Our target is a DUF721 domain-containing protein from Bacteroidota, or possibly one domain of it.

Here is its sequence: MKRVNYIPVGELMKLFVKEYGLEPGLERTRIFNAWDKIVGQKYALMTTNKFFRDGKLFCSINSSAAKTQLFINREQIRKMINKELGEDLVTEIILK

The binder is a nanobody, which starts out as: QVQLVESGGGLVQAGDSLRVSCAGSGFTFSTYITGWFRQAPGKEREFVASIPDEDFTNYADSVRGRFTISRDNAESMMYLQMNSLKPEDTAVYYCAAQEFQSVFQTDPEDYRYWGQGTQVTVSS

Predicted structure:
């Protein structure tokens, strides 16, 4: 009798990510994508660089007006990013 | 289909407070960004405030600190509490709705659905 044990695709992805040490890179990608989604295309295009380390999301903004608007809303944006991620990964947003 | 109806406008004195309301129907309120715009005579419709999520609010600089936007998704109602009103706040106030695209939907062109407007007049 043939018995085949199946691992769901999502579970297999988790095992693969863990085995090859890809978790930090995938986490950063999720965070950067959440930034782009939450702030929208206009502000995403003005974000010239993103960097994440130790709970801090660094975003370089190429417009002073955009930076001011994003700064006023930093805490609200942070909460929305973590809501999108489903976990509290981002503890601070730093605009450059 | 999608309908938005404003109410609560009126004539008030400078320094007074006024609360306008927007009732929505024909859509799931929690999946939409909703907001307030206003249009003074001879001017273009301008952004006042938006509430893309119950945890996110935006305000135009001219009203920040004086106006408060809020939303009741269960009752499909949006509100704008306007404190410390000035004559320059005189306008027709419109509620608007659009499917969520970002937390910074502040241009009138980003919104498909509009109410009929409610007049707010602030005398000096």

The site is mostly helical. One stretch of the target contributes I38, V39 and Y43, and another contributes Q69, L70, N73, Q76, I77, M80 and K83, mixing hydrophobic side chains with polar ones. The nanobody meets them with CDR2 and CDR3. We number sequentially along each chain, without an antibody numbering scheme. All the structures and outcomes here are computed, and none has been measured.

We begin in CDR2 with D53E. The binder's D53 rests against the target's M80 and forms a salt bridge with K83. This variant is predicted to bind more weakly than the starting design. The model cannot place it reliably, so we have no new contacts to inspect. Glutamate keeps the charge but adds a methylene, which may spoil the fit, and we keep aspartate.

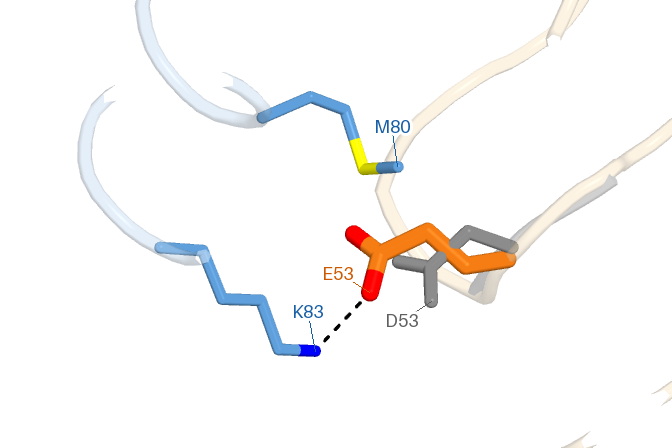
D53E beside the target's M80 and K83, with the old side chain in gray, the new one in orange and target residues in blue. Dashes in these pictures mark polar contacts in a single prediction; only those that persist from model to model count as bonds in the text.

Next is I33V, in CDR1, where isoleucine makes no lasting contact with the target. The computation gives tighter binding. Valine makes no such contact either, so the interface does not explain the gain, though a smaller side chain might let neighboring loops settle differently. V33 is carried forward.

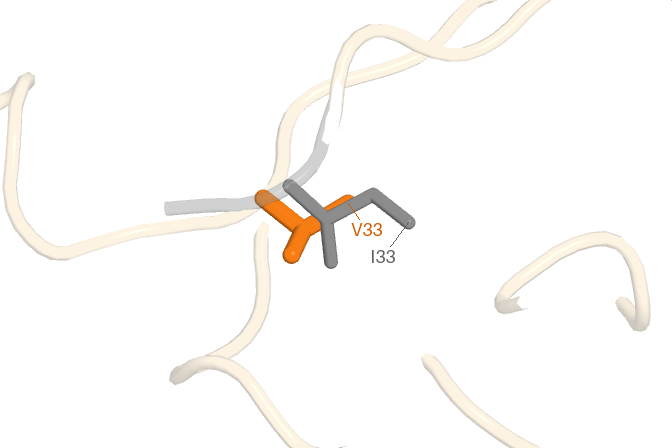
I33V, with no target residue near enough to draw.

Now consider F56Q. This CDR2 phenylalanine lies against the target's N73, Q76, I77 and M80. The model suggests that the replacement leaves affinity far lower than before. No trustworthy pose emerges. Glutamine probably cannot substitute for a broad, nonpolar ring over I77 and M80, and F56 stays.

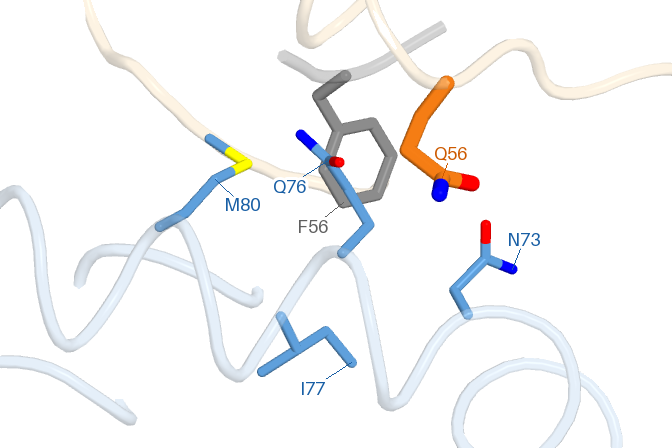
F56Q with the target's N73, Q76, I77 and M80.

In CDR3 we try S102G, where serine just grazes the target's I38, V39 and G40. Relative to the best design so far, this improves predicted binding. Glycine also brushes K37, and the binder's F100 now settles against K37 and I38. Over in CDR2, the binder gives up the D55 salt bridge to K83, the F56 contact with I77 and the T57 backbone hydrogen bond to Q76. Glycine's flexibility may let CDR3 seat well enough to outweigh those losses. We keep G102.

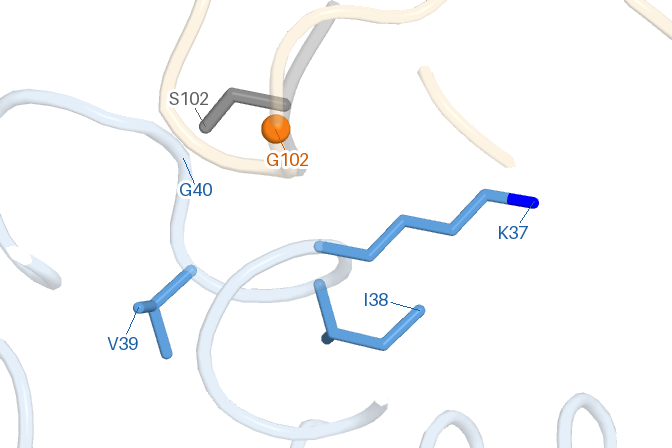
S102G with the target's K37, I38, V39 and G40.

Two positions along comes F104G. The binder's ring sits among the target's Y43, Q69, L70, N73 and I77. In silico, the replacement should lower affinity sharply. Glycine only skims V39, K42 and Y43, and the binder's F100 leaves K37, although F56 recovers I77. Removing the side chain probably empties a largely hydrophobic pocket, so F104 remains.

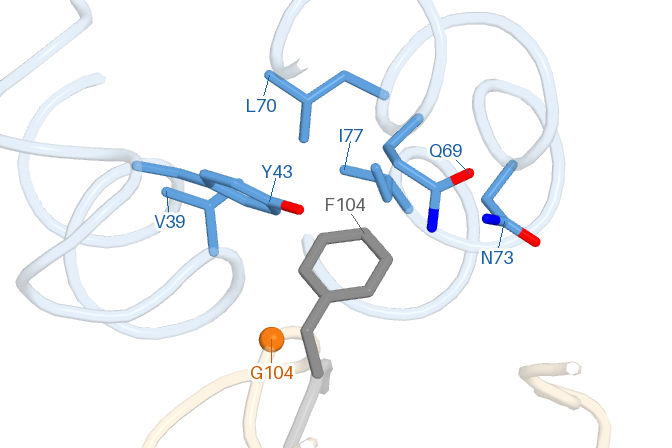
F104G with the target's V39, Y43, Q69, L70, N73 and I77.

Still in CDR3, we have T106L, at a threonine with no persistent target contact. This binder is expected to bind more strongly than the best design so far. Leucine lightly touches the target's Q69. The binder's F56 regains I77 and T57 regains its hydrogen bond to Q76, while V103 loses M80. With so little direct contact, the benefit may come from a shift in how the nanobody sits. L106 joins the design.

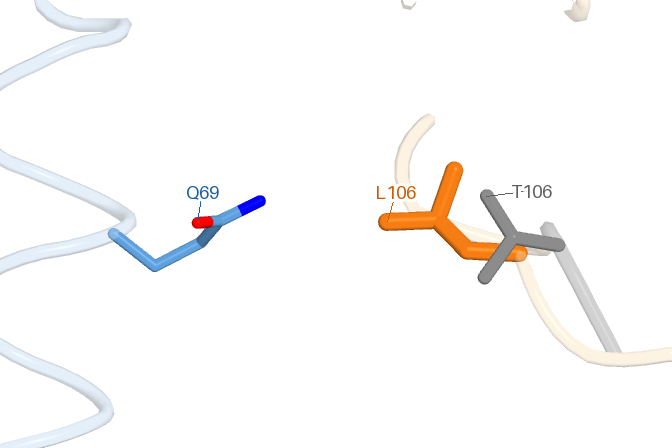
T106L beside the target's Q69.

At the same position, L106R replaces the leucine that brushes the target's Q69. Here we compute weaker binding. Arginine finds no stable partner, although the binder's V103 returns to M80. A long, charged side chain apparently gains nothing here to offset the loss of leucine, which we retain.

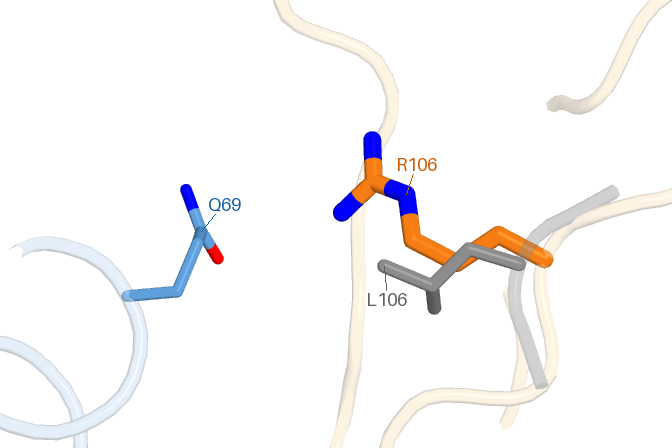
L106R beside the target's Q69.

With G102S, serine goes back where the binder's glycine skims the target's K37 through G40. The model suggests that affinity ends up lower than before. Serine skims the same residues, and the binder's V103 and F104 pick up M80 and V39 respectively, but F100 comes away from K37 and I38. This fits the idea that glycine helps F100 reach the target, and G102 stays.

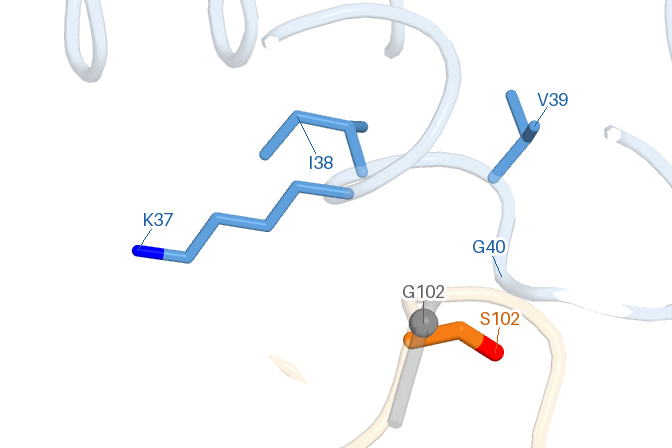
G102S with the target's K37, I38, V39 and G40.

G102Y puts an aromatic ring in place of that same lightly touching glycine. Its predicted effect on binding is to reduce it. Tyrosine presses against the target's V39 and G40, and the binder again gains the V103 and F104 contacts while F100 loses K37 and I38. Since a small side chain and a large one make the same trade, this position probably favors having none. We stay with glycine.

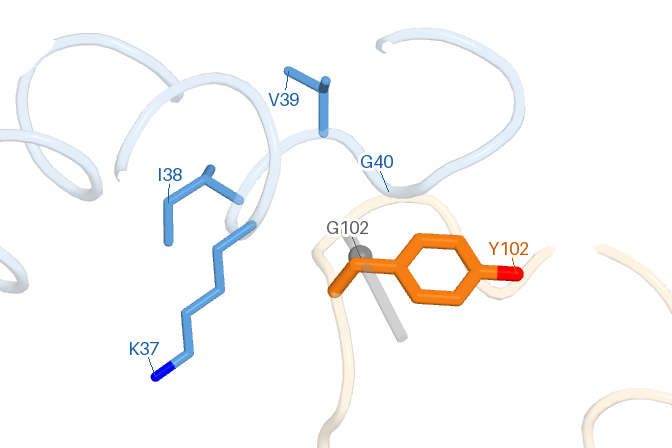
G102Y with the target's K37, I38, V39 and G40.

We return to the CDR3 ring between the target's Y43, Q69, L70, N73 and I77, this time with F104L. In silico, affinity should be about unchanged. Leucine holds all of those neighbors except I77. The binder's L106 moves closer against Q69 and D107 forms a salt bridge with K42, while F100 loses I38 and M80. An aliphatic side chain seems able to serve here, perhaps helped by these adjustments, but with no clear gain we keep F104.

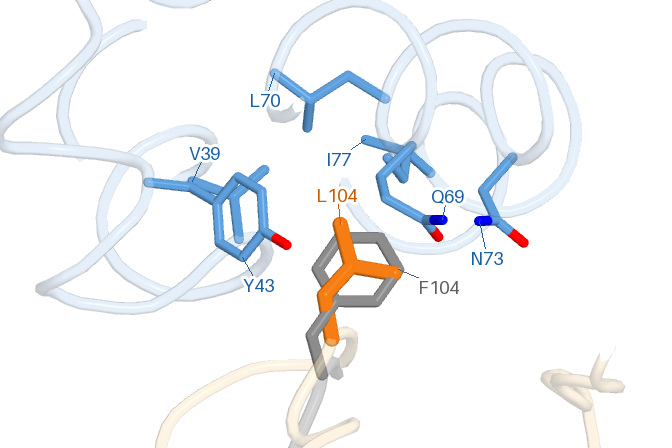
F104L with the target's V39, Y43, Q69, L70, N73 and I77.

Next door is Q105L, at a CDR3 glutamine that has no regular contact with the target. This variant is predicted to bind more strongly than the best design so far. Leucine has no regular contact either, so the contacts leave the result unexplained. An effect on the loop's shape is one possibility. We carry L105 forward.

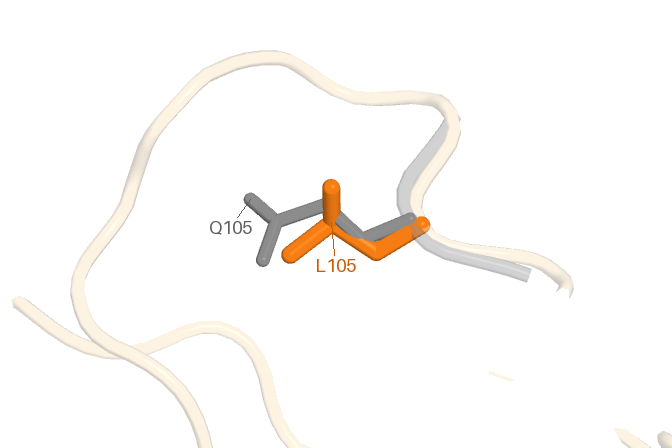
Q105L, with no target residue within drawing distance.

In that background, L106T restores threonine where the binder's leucine grazes the target's Q69. The calculation gives weaker binding. The touch on Q69 disappears, and nothing else shifts appreciably. Leucine has now done better than both threonine and arginine, which suggests a preference for a sizeable nonpolar group at this edge, and it stays.

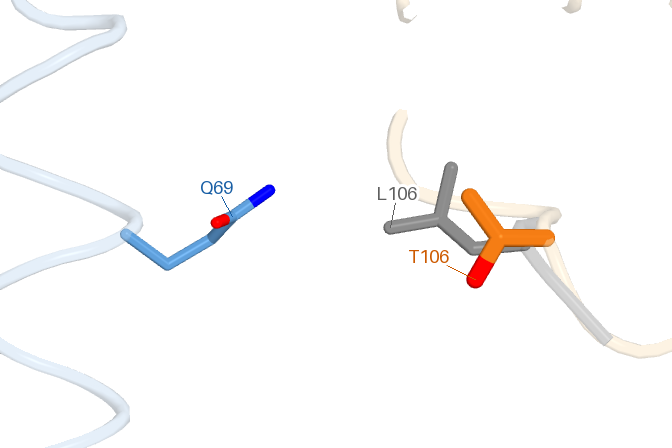
L106T beside the target's Q69.

Back in CDR2, we try D55A. This aspartate originally paired with the target's K83, but now only brushes Q76. The model suggests that affinity stays roughly where it was. Alanine brushes Q76 too. With the salt bridge already gone, the charge probably has little to contribute. The replacement is not adopted.

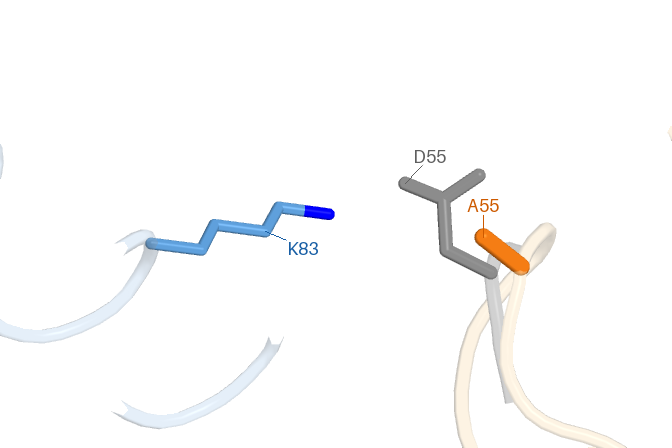
D55A with the target's K83.

Its neighbor is changed in F56T, where the binder's ring covers the target's N73, Q76, I77 and M80. Predicted binding falls steeply relative to the best design so far. As with glutamine, the model finds no dependable pose. Both replacements are smaller and more polar than phenylalanine, so its broad hydrophobic face is probably what matters. F56 is retained.

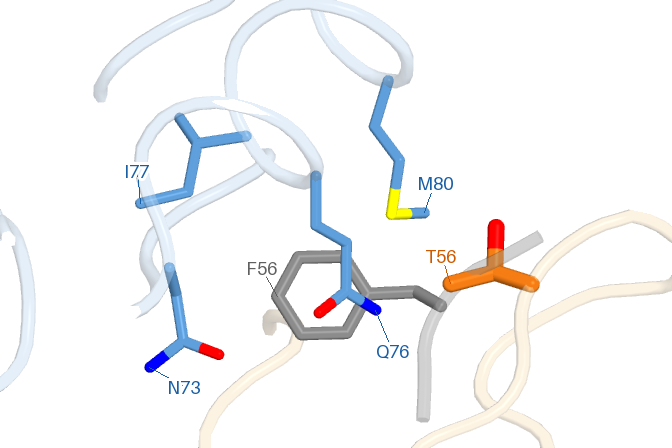
F56T with the target's N73, Q76, I77 and M80.

N58Q lengthens a CDR2 side chain that only just reaches the target's N73. In silico, it should make little difference to affinity. Glutamine reaches Q69 as well as N73, but both contacts are faint, and probably too peripheral to matter. We keep N58.

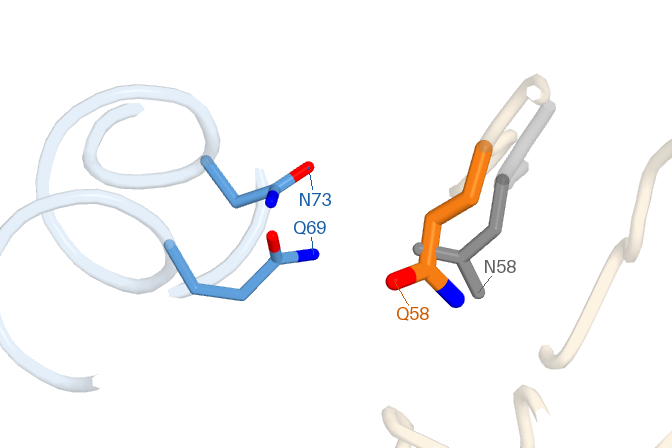
N58Q with the target's Q69 and N73.

F104Y adds a hydroxyl to the binder's ring among the target's Y43, Q69, L70, N73 and I77. This binder is expected to bind more weakly than the best design so far. Tyrosine forms hydrogen bonds with the Q69 backbone and with N73, but loses I77. The binder's V103 gains M80, while T57 loses its hydrogen bond to Q76. Leucine gave up I77 without a penalty, so the likelier cost lies in stripping water from the hydroxyl and shifting the pose to accommodate it. F104 stays.

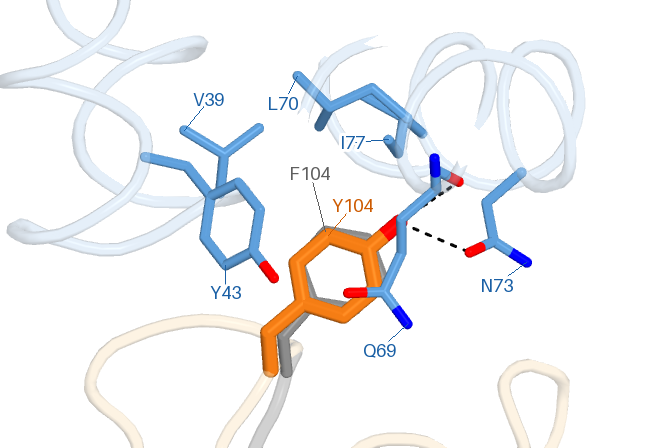
F104Y with the target's V39, Y43, Q69, L70, N73 and I77.

That leaves the best design overall carrying I33V, S102G, Q105L and T106L. It is predicted to bind far better than the starting nanobody, and its interface is modelled with confidence.

Its sequence is: QVQLVESGGGLVQAGDSLRVSCAGSGFTFSTYVTGWFRQAPGKEREFVASIPDEDFTNYADSVRGRFTISRDNAESMMYLQMNSLKPEDTAVYYCAAQEFQGVFLLDPEDYRYWGQGTQVTVSS

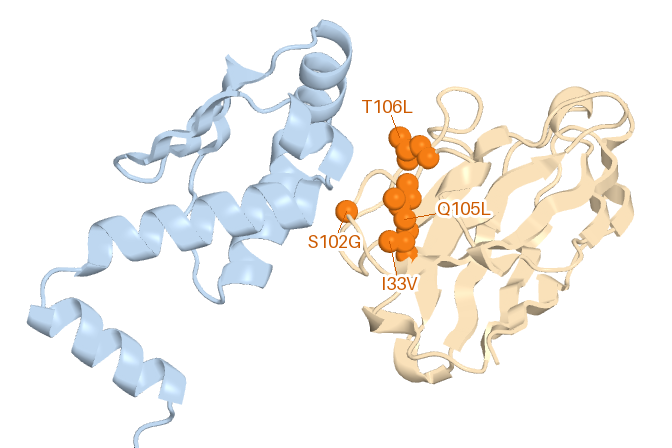
The final complex, with the target in pale blue, the binder in pale orange and side chains that differ from the start as orange spheres.

So what does this target want from a binder? The predictions favor hydrophobic anchors in both CDR2 and CDR3. At binder position 56, they favor phenylalanine spread over the target's N73, Q76, I77 and M80. At 104, they favor a bulky nonpolar side chain, phenylalanine or leucine, against Y43, Q69, L70 and N73. Around these, the binder's short, acidic D53 pairs with K83, the T57 backbone hydrogen-bonds to Q76, V103 makes a backbone-to-backbone hydrogen bond with I38, and F100 lies against I38 and M80.

They also favor glycine at 102, apparently to let F100 seat, and leucine at 106, along with V33 and L105, whose benefits the contacts do not explain. Positions 55 and 58 tolerate the replacements tried. The things to avoid are glutamate at 53, smaller polar residues at 56, serine or tyrosine at 102, threonine or arginine at 106, and either glycine or tyrosine at 104, where even new hydrogen bonds come with weaker predicted binding.